Q: The target is a DUF1643 domain-containing protein from Lactobacillales.

Target sequence: MNTERSTIVVEMLLNEEKTERYLYKRIWSKAKAPKLACVMTIHPGSTDPNSMDLTTMLIANAINEMGYDGFLGVNLTSKLQQKRKISASDFSEENDSAILEAFNDENVEKIIVAVGSSIKTNKEANTQLKNIIAQLSEERQKMVEVLVGLDGPVHPLTPIARGVGGWRFAKLKV

Starting minibinder: QRERVVEYIDLVLVDRKEVEIGGQPVTFEIYKNLETGQLTIQKLEFDVDDEEFLEALAELLERFGISDIDFDEHFRPINR

A model of the two together, with the target as the first chain:
Amino acid sequence: MNTERSTIVVEMLLNEEKTERYLYKRIWSKAKAPKLACVMTIHPGSTDPNSMDLTTMLIANAINEMGYDGFLGVNLTSKLQQKRKISASDFSEENDSAILEAFNDENVEKIIVAVGSSIKTNKEANTQLKNIIAQLSEERQKMVEVLVGLDGPVHPLTPIARGVGGWRFAKLKV
Amino acid sequence: QRERVVEYIDLVLVDRKEVEIGGQPVTFEIYKNLETGQLTIQKLEFDVDDEEFLEALAELLERFGISDIDFDEHFRPINR
Repeated sequence: MNTERSTIVVEMLLNEEKTERYLYKRIWSKAKAPKLACVMTIHPGSTDPNSMDLTTMLIANAINEMGYDGFLGVNLTSKLQQKRKISASDFSEENDSAILEAFNDENVEKIIVAVGSSIKTNKEANTQLKNIIAQLSEERQKMVEVLVGLDGPVHPLTPIARGVGGWRFAKLKV
Repeated sequence: QRERVVEYIDLVLVDRKEVEIGGQPVTFEIYKNLETGQLTIQKLEFDVDDEEFLEALAELLERFGISDIDFDEHFRPINR
């Protein structure tokens, strides 16, 4: 008798007040050295490890379909606050450090920038991302790709990213 | 100052569904969290159709405890 059962490990790094999340790690395989992707989005959705939001579900499904054992989720900004527009005050050295740690994780084999059009239209976000990526080795920089739709960068919740053929990528010019 | 939180979540597949919303198939798998009894879905596949489709999809997701979901006029999610 076969029962489809999963044990999923969720790990988060938070500030003490639980108003910021620096890392979301989700592993659905028992492999000793899990094959991981690192995915960057705009901001965290929750500090409750049992909470599921649509963005997290779509990322997990896409990464699983690509053959990975899990993912590390990082965010360009760390506050749970709902905002449509990124500003410079949303960046922090603590969050940047967590991004770099995730990008450099030994089990991460692909780095996916999935922040949507803000990377093209927000100069402060673009500059911040490029500065973070510039701190990576050349080999790690080559792992960086951008989730794209028909007209450029998209977010996982953008309809075209959910369409036929799955996720599509373009290289980030460094 | 960083606080690490680790949770082990045991899920059992309880159903696999295909439904039709606005002429589009939506497929997914339903899992049950064995500790909380909460249902969640995985492998969700769908395309954007129109406002009627998005509302039906939002109602479906809320039945499984997915967070409040709103879409702006350009079909971009607004996470709360």

All structures and binding effects here are computed predictions, not measurements.

What happens with the binder replacements L11F, L61P and R80K?

A: Predicted binding is reduced, so the starting design remains the baseline. Binder Leu11, in the first strand, pairs its backbone with target Ser6 and rests against Ile8. Binder Leu61 meets target Leu54 from the helix, while loop residue Arg80 has no consistent partner. The variant cannot be placed reliably, so its contacts are unknown, though proline could plausibly disrupt the helix.

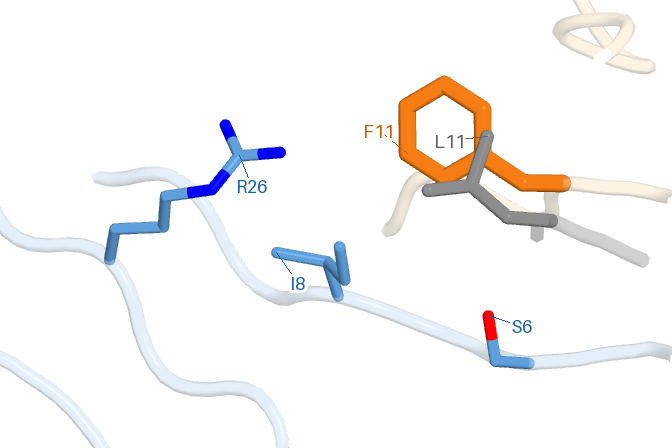
L11F, with the old side chain gray, the new one orange, and target Ser6, Ile8 and Arg26 blue. Only one of the repeated predictions is pictured each time, with dashes for its possible hydrogen bonds; the discussion ignores those that don't recur across predictions.

Q: What about Q1I, T40V and K43S?

A: They greatly reduce predicted binding and are dropped. Binder Gln1 only grazes the target around Glu16, as Thr40 does at target Met52, while binder Lys43 makes a backbone hydrogen bond with target Asn61. The variant has no dependable bound position, and these modest contacts do not explain so large a loss.

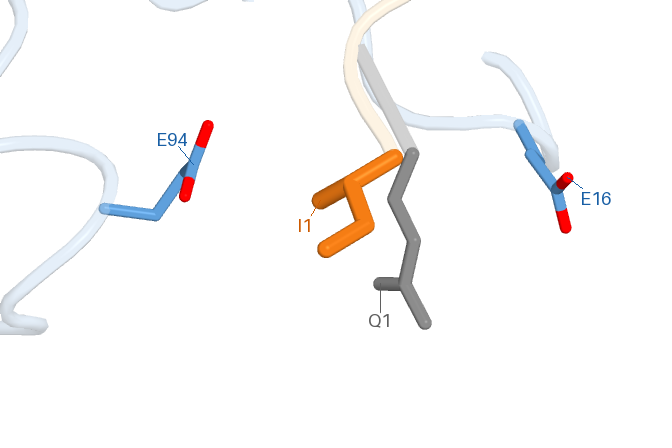
Q1I with target Glu16 and Glu94.

Q: How does the trial with V5I, V12E and S67K fare?

A: Predicted binding is improved, and all three enter the baseline. Binder Ile5 keeps the backbone pairing with target Met12, but its side chain meets Leu14 instead of Pro49. Where Val12 simply lay against target Arg5, Glu12 adds a salt bridge and reaches target Thr3. Binder Lys67, like the serine, has no regular partner. The charge pairing may help, but new contacts also appear elsewhere, including binder Leu34 with target Arg5.

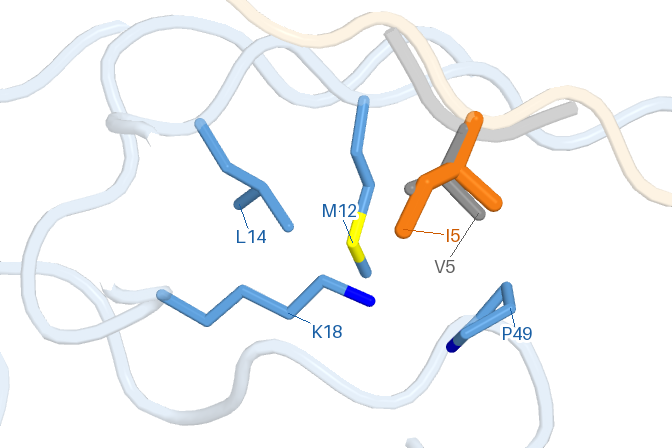
V5I with target Met12, Leu14, Lys18 and Pro49.

Q: And Q1D, R4K and I69V?

A: Predicted binding is essentially unchanged, so the baseline stands. Binder Gln1 rested against target Glu16, and Asp1 brings a like charge there. Lys4 preserves arginine's salt bridge to target Glu11 and contact with target Leu13, while Val69 still touches target Leu54. The binder shifts, trading some hydrophobic contacts for others.

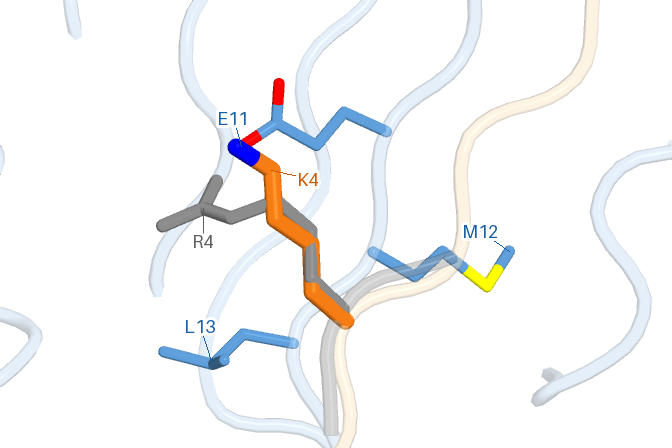
R4K with target Glu11, Met12 and Leu13.

Q: What follows from Y8T, Y31W and I66N?

A: This set improves predicted binding and is carried forward. Binder Thr8 gives up most of tyrosine's contact with target Thr7 and Val9. In the second strand, however, Trp31 lies across target Glu4, Arg5 and Ser6, where Tyr31 had no lasting contact. In the helix, Asn66 gains a hydrogen bond to the backbone of target Met52. The broad indole ring may contribute by covering more surface, but no replacement is isolated.

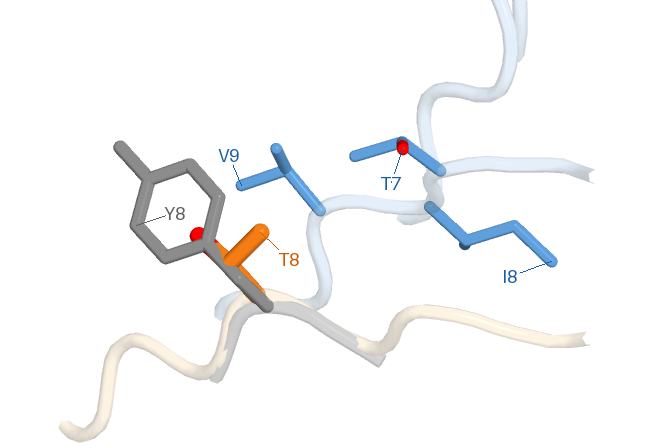
Y8T with target Thr7, Ile8 and Val9.

Q: What do R2Y, F46E and E73D do?

A: Predicted binding is sharply reduced, and none is kept. Binder Tyr2 still touches target Tyr22 and bonds to the backbone of Glu94, but lacks arginine's salt bridges to Glu94 and Glu101. In the binder's loops, Phe46 lay against target Arg162, whereas Glu46 sits near the like charge of target Glu65, and the shorter Asp73 loses a salt bridge to target Arg84. The binder also moves. Poorer charge matching overall is a possible cause.

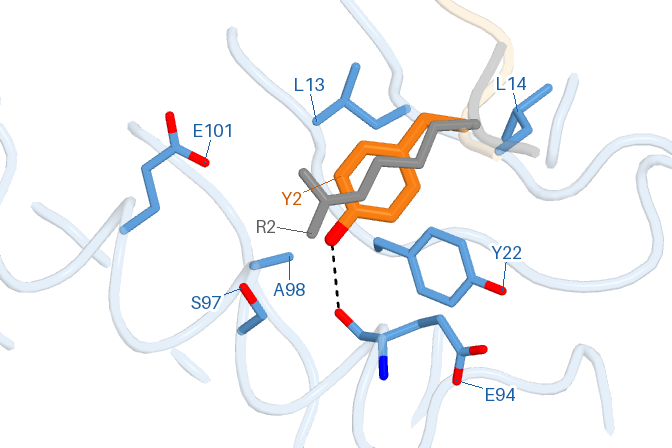
R2Y with target residues including Tyr22, Glu94 and Glu101.

Q: How about R4F, K43E and L57I?

A: Predicted binding is greatly reduced, leaving the baseline as it is. Binder Phe4 still touches target Glu11 and Leu13 but cannot form arginine's salt bridge. Binder positions 43 and 57 had only marginal contacts, which dwindle further. Binder Arg2 also loses its bridge to target Glu101, so weaker pairing with the target's acidic side chains may contribute.

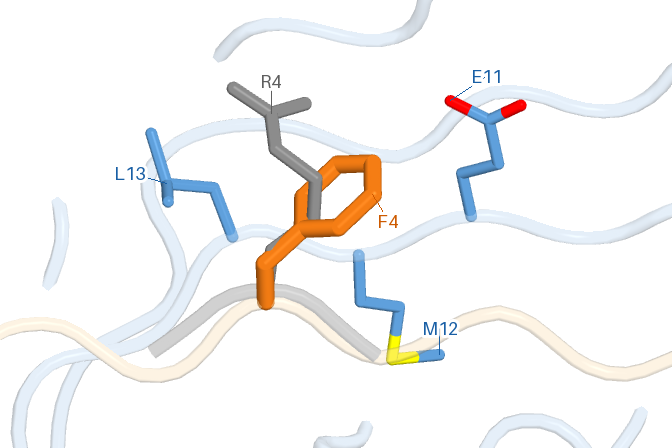
R4F with target Glu11, Met12 and Leu13.

Q: What comes of E7N, L11V and E12K?

A: The result is a large reduction in predicted binding, and the set is discarded. Binder Asn7 and Val11 retain their backbone pairing with target Val10 and Ser6. Lys12, though, turns a salt bridge with target Arg5 into a meeting of positive charges. That repulsion is the likeliest explanation, although contacts with target Asn50 disappear too.

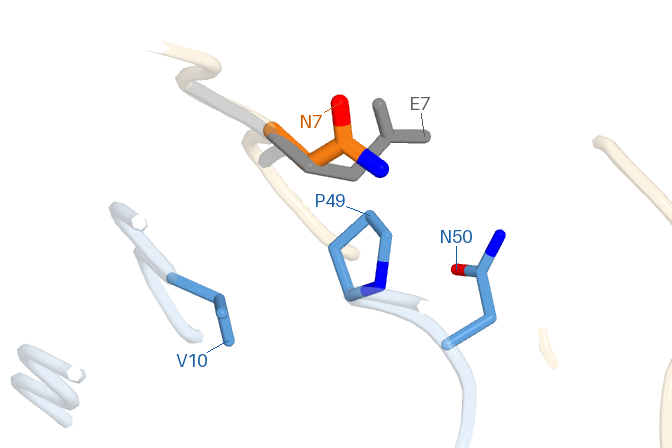
E7N with target Val10, Pro49 and Asn50.

Q: And the trial with Q42I, F46E and R76M?

A: Predicted binding is strongly reduced, so the baseline holds. There, binder Gln42 hydrogen-bonds to target Arg26, Phe46 leans on target Arg162, and Arg76 meets target His155. No trustworthy arrangement emerges for the variant. Isoleucine lacks glutamine's polar group, and F46E has now featured in two large losses, but neither replacement appears alone.

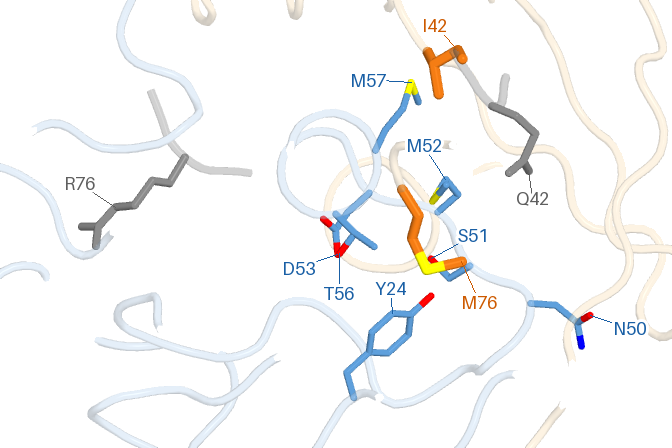
R76M and Q42I, with the variant laid onto the baseline's pose and target residues including Tyr24, Met52 and Met57.

Q: What is the effect of Q1N, V48D and N66Y?

A: They leave predicted binding about level and are not adopted. Binder Asn1 keeps the backbone pairing with target Glu16, and Asp48, like valine, only brushes target Arg162. Tyr66 exchanges asparagine's hydrogen bond for contact with target Met52, Asp53 and Met57, which may be an even trade.

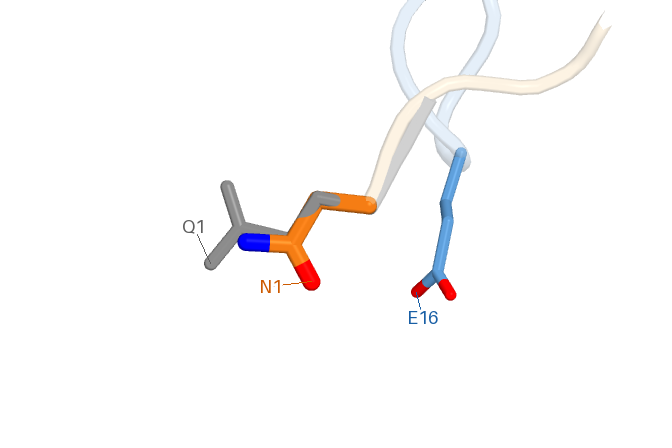
Q1N with target Glu16.

Q: What about V6I, L34P and L44F?

A: Here predicted binding is reduced, and the baseline stays. Binder Ile6 touches target Glu11 as valine did, but Pro34 loses leucine's contact with target Arg5. Phe44 makes a backbone hydrogen bond with target Asn61 in place of leucine's contact with Met57. Binder Asn33 and Gln42 also lose their hydrogen bonds to the target, suggesting that proline or the bulkier ring disturbs its neighbours.

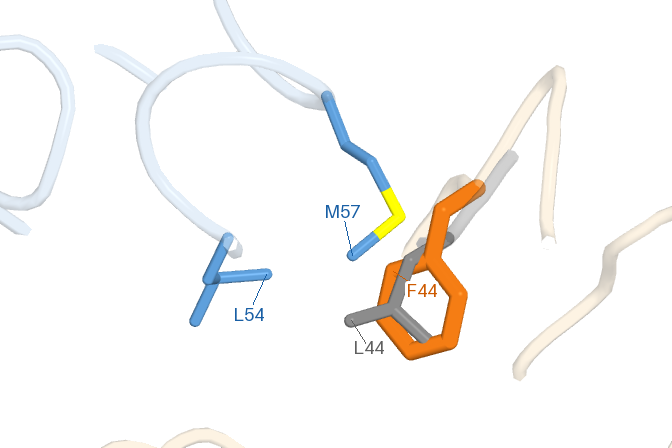
L44F with target Leu54 and Met57.

Q: How do V6K, N66R and F71L turn out?

A: Predicted binding is much the same, so they are left behind. Binder Lys6 reaches target Val9 as well as Glu11. Arg66 loses the bond to target Met52, and Leu71 loses phenylalanine's contacts with target Leu54 and Leu157. Binder Leu57 and Leu61 settle against target Leu54 and Met57 respectively, perhaps compensating.

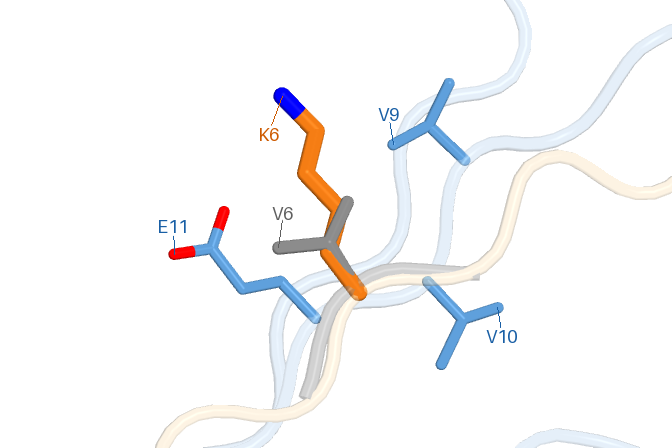
V6K with target Val9, Val10 and Glu11.

Q: And L44V, D68E and R76M?

A: With these, predicted binding is improved, giving a new baseline. Binder Val44 keeps leucine's contact with target Met57, position 68 remains without a regular partner, and Met76 gives up arginine's contact with target His155. Elsewhere, binder Leu57 and Leu61 engage target Leu54 and Met57. Valine suits a strand and may leave room for the helix, but those helix contacts also arose in the previous trial without a gain, so the cause is uncertain.

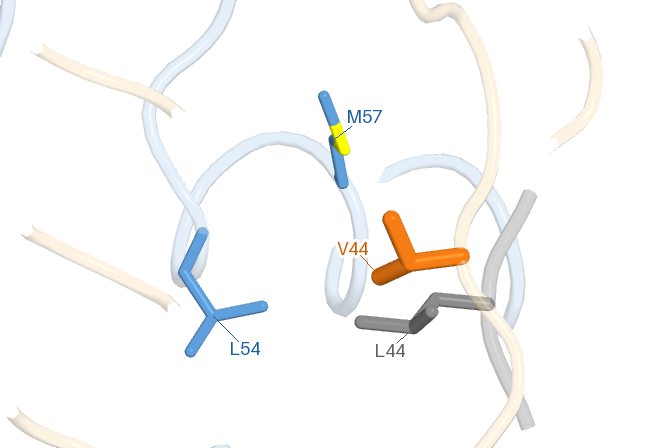
L44V with target Leu54 and Met57.

Q: What happens with R2L, E7W and W31N?

A: Predicted binding is practically unchanged, and the baseline is retained. Binder Leu2 still lies against target Leu13 and Tyr22 but forfeits arginine's salt bridges, and Asn31 loses tryptophan's contacts. Trp7 keeps glutamate's backbone pairing and contact with target Pro49 while also covering Val10 and Met12. That added hydrophobic contact may offset the losses.

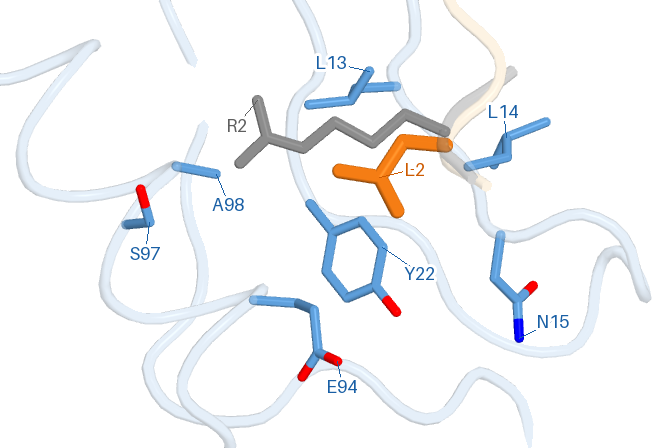
R2L with target residues including Leu13, Tyr22 and Glu94.

Q: What does the trial with R4K, I41T and L57F give?

A: Predicted binding is reduced by a wide margin, and the set is dropped. Binder Lys4 keeps the bridge to target Glu11, and the more polar Thr41 still meets target Met57. Phe57 loses leucine's contact with target Leu54, and binder Leu61 parts from target Met57. Since R4K was tolerated earlier, a poorer fit at this hydrophobic patch seems the likelier cause.

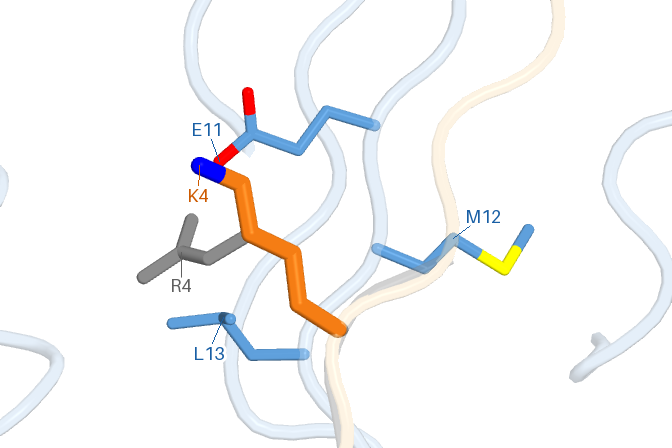
R4K with target Glu11, Met12 and Leu13.

Q: How about I9L, V19L and L54I?

A: Predicted binding is improved, and these replacements are kept. Binder Leu9 retains the backbone pairing with target Ile8 and contact with Asn50, but no longer touches Pro49. Binder position 19 still has no consistent partner. In the helix, Ile54 sits against target Leu157, which leucine only skimmed. That closer fit may help, though binder Arg2 loses its bridge to target Glu94 and the contacts do not fully explain the gain.

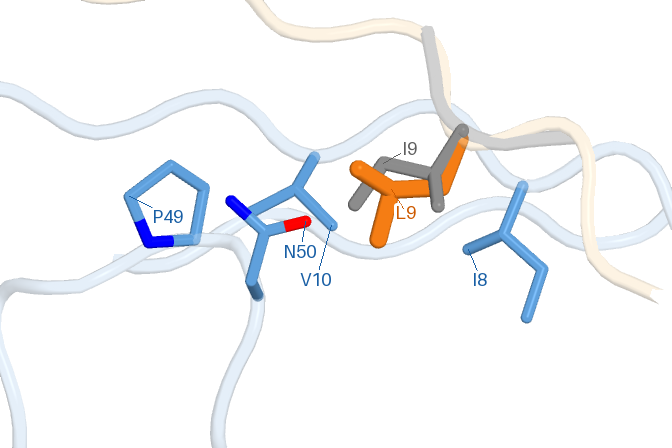
I9L with target Ile8, Val10, Pro49 and Asn50.

Q: Which design is best overall?

A: The current baseline, with a confidently modelled interface and predicted binding greatly improved over the start. It carries V5I, Y8T, I9L, V12E, V19L, Y31W, L44V, L54I, I66N, S67K, D68E and R76M.

Final sequence: QRERIVETLDLELVDRKELEIGGQPVTFEIWKNLETGQLTIQKVEFDVDDEEFIEALAELLERFGNKEIDFDEHFMPINR

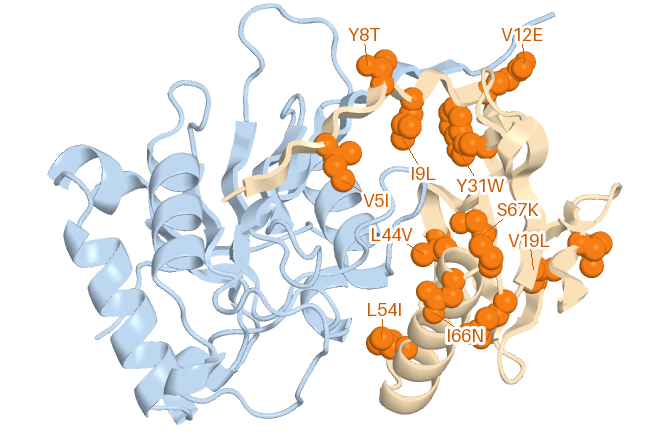
The final complex, with the target pale blue, the binder pale orange, and side chains that differ from the start as orange spheres.

Q: What does this target want from a binder?

A: The predictions favor a strand whose positions 3, 5, 7, 9, 11 and 13 pair backbones with the target from Leu14 to Glu4. Along it, they favor complementary charges: a positive residue at 4 for target Glu11, and glutamate at 12 beside target Arg5. Binder Arg2 near target Glu101 and Trp31 across target Glu4 to Ser6 also fit, though both can be lost without net cost when Trp7 is added.

They also favor aliphatic side chains at binder positions 41, 44, 54, 57 and 61 against target Leu54, Met57 and Leu157. Around that patch, binder Phe46 meets target Arg162, and the amides of Asn33 and Gln42 suit target Asn50 and Arg26.

The predictions disfavor sets that put lysine at 12, glutamate at 46, proline at 34 or 61, threonine at 41, or phenylalanine at 4, 44 or 57. Because the replacements all come in groups, each single-position preference remains an inference.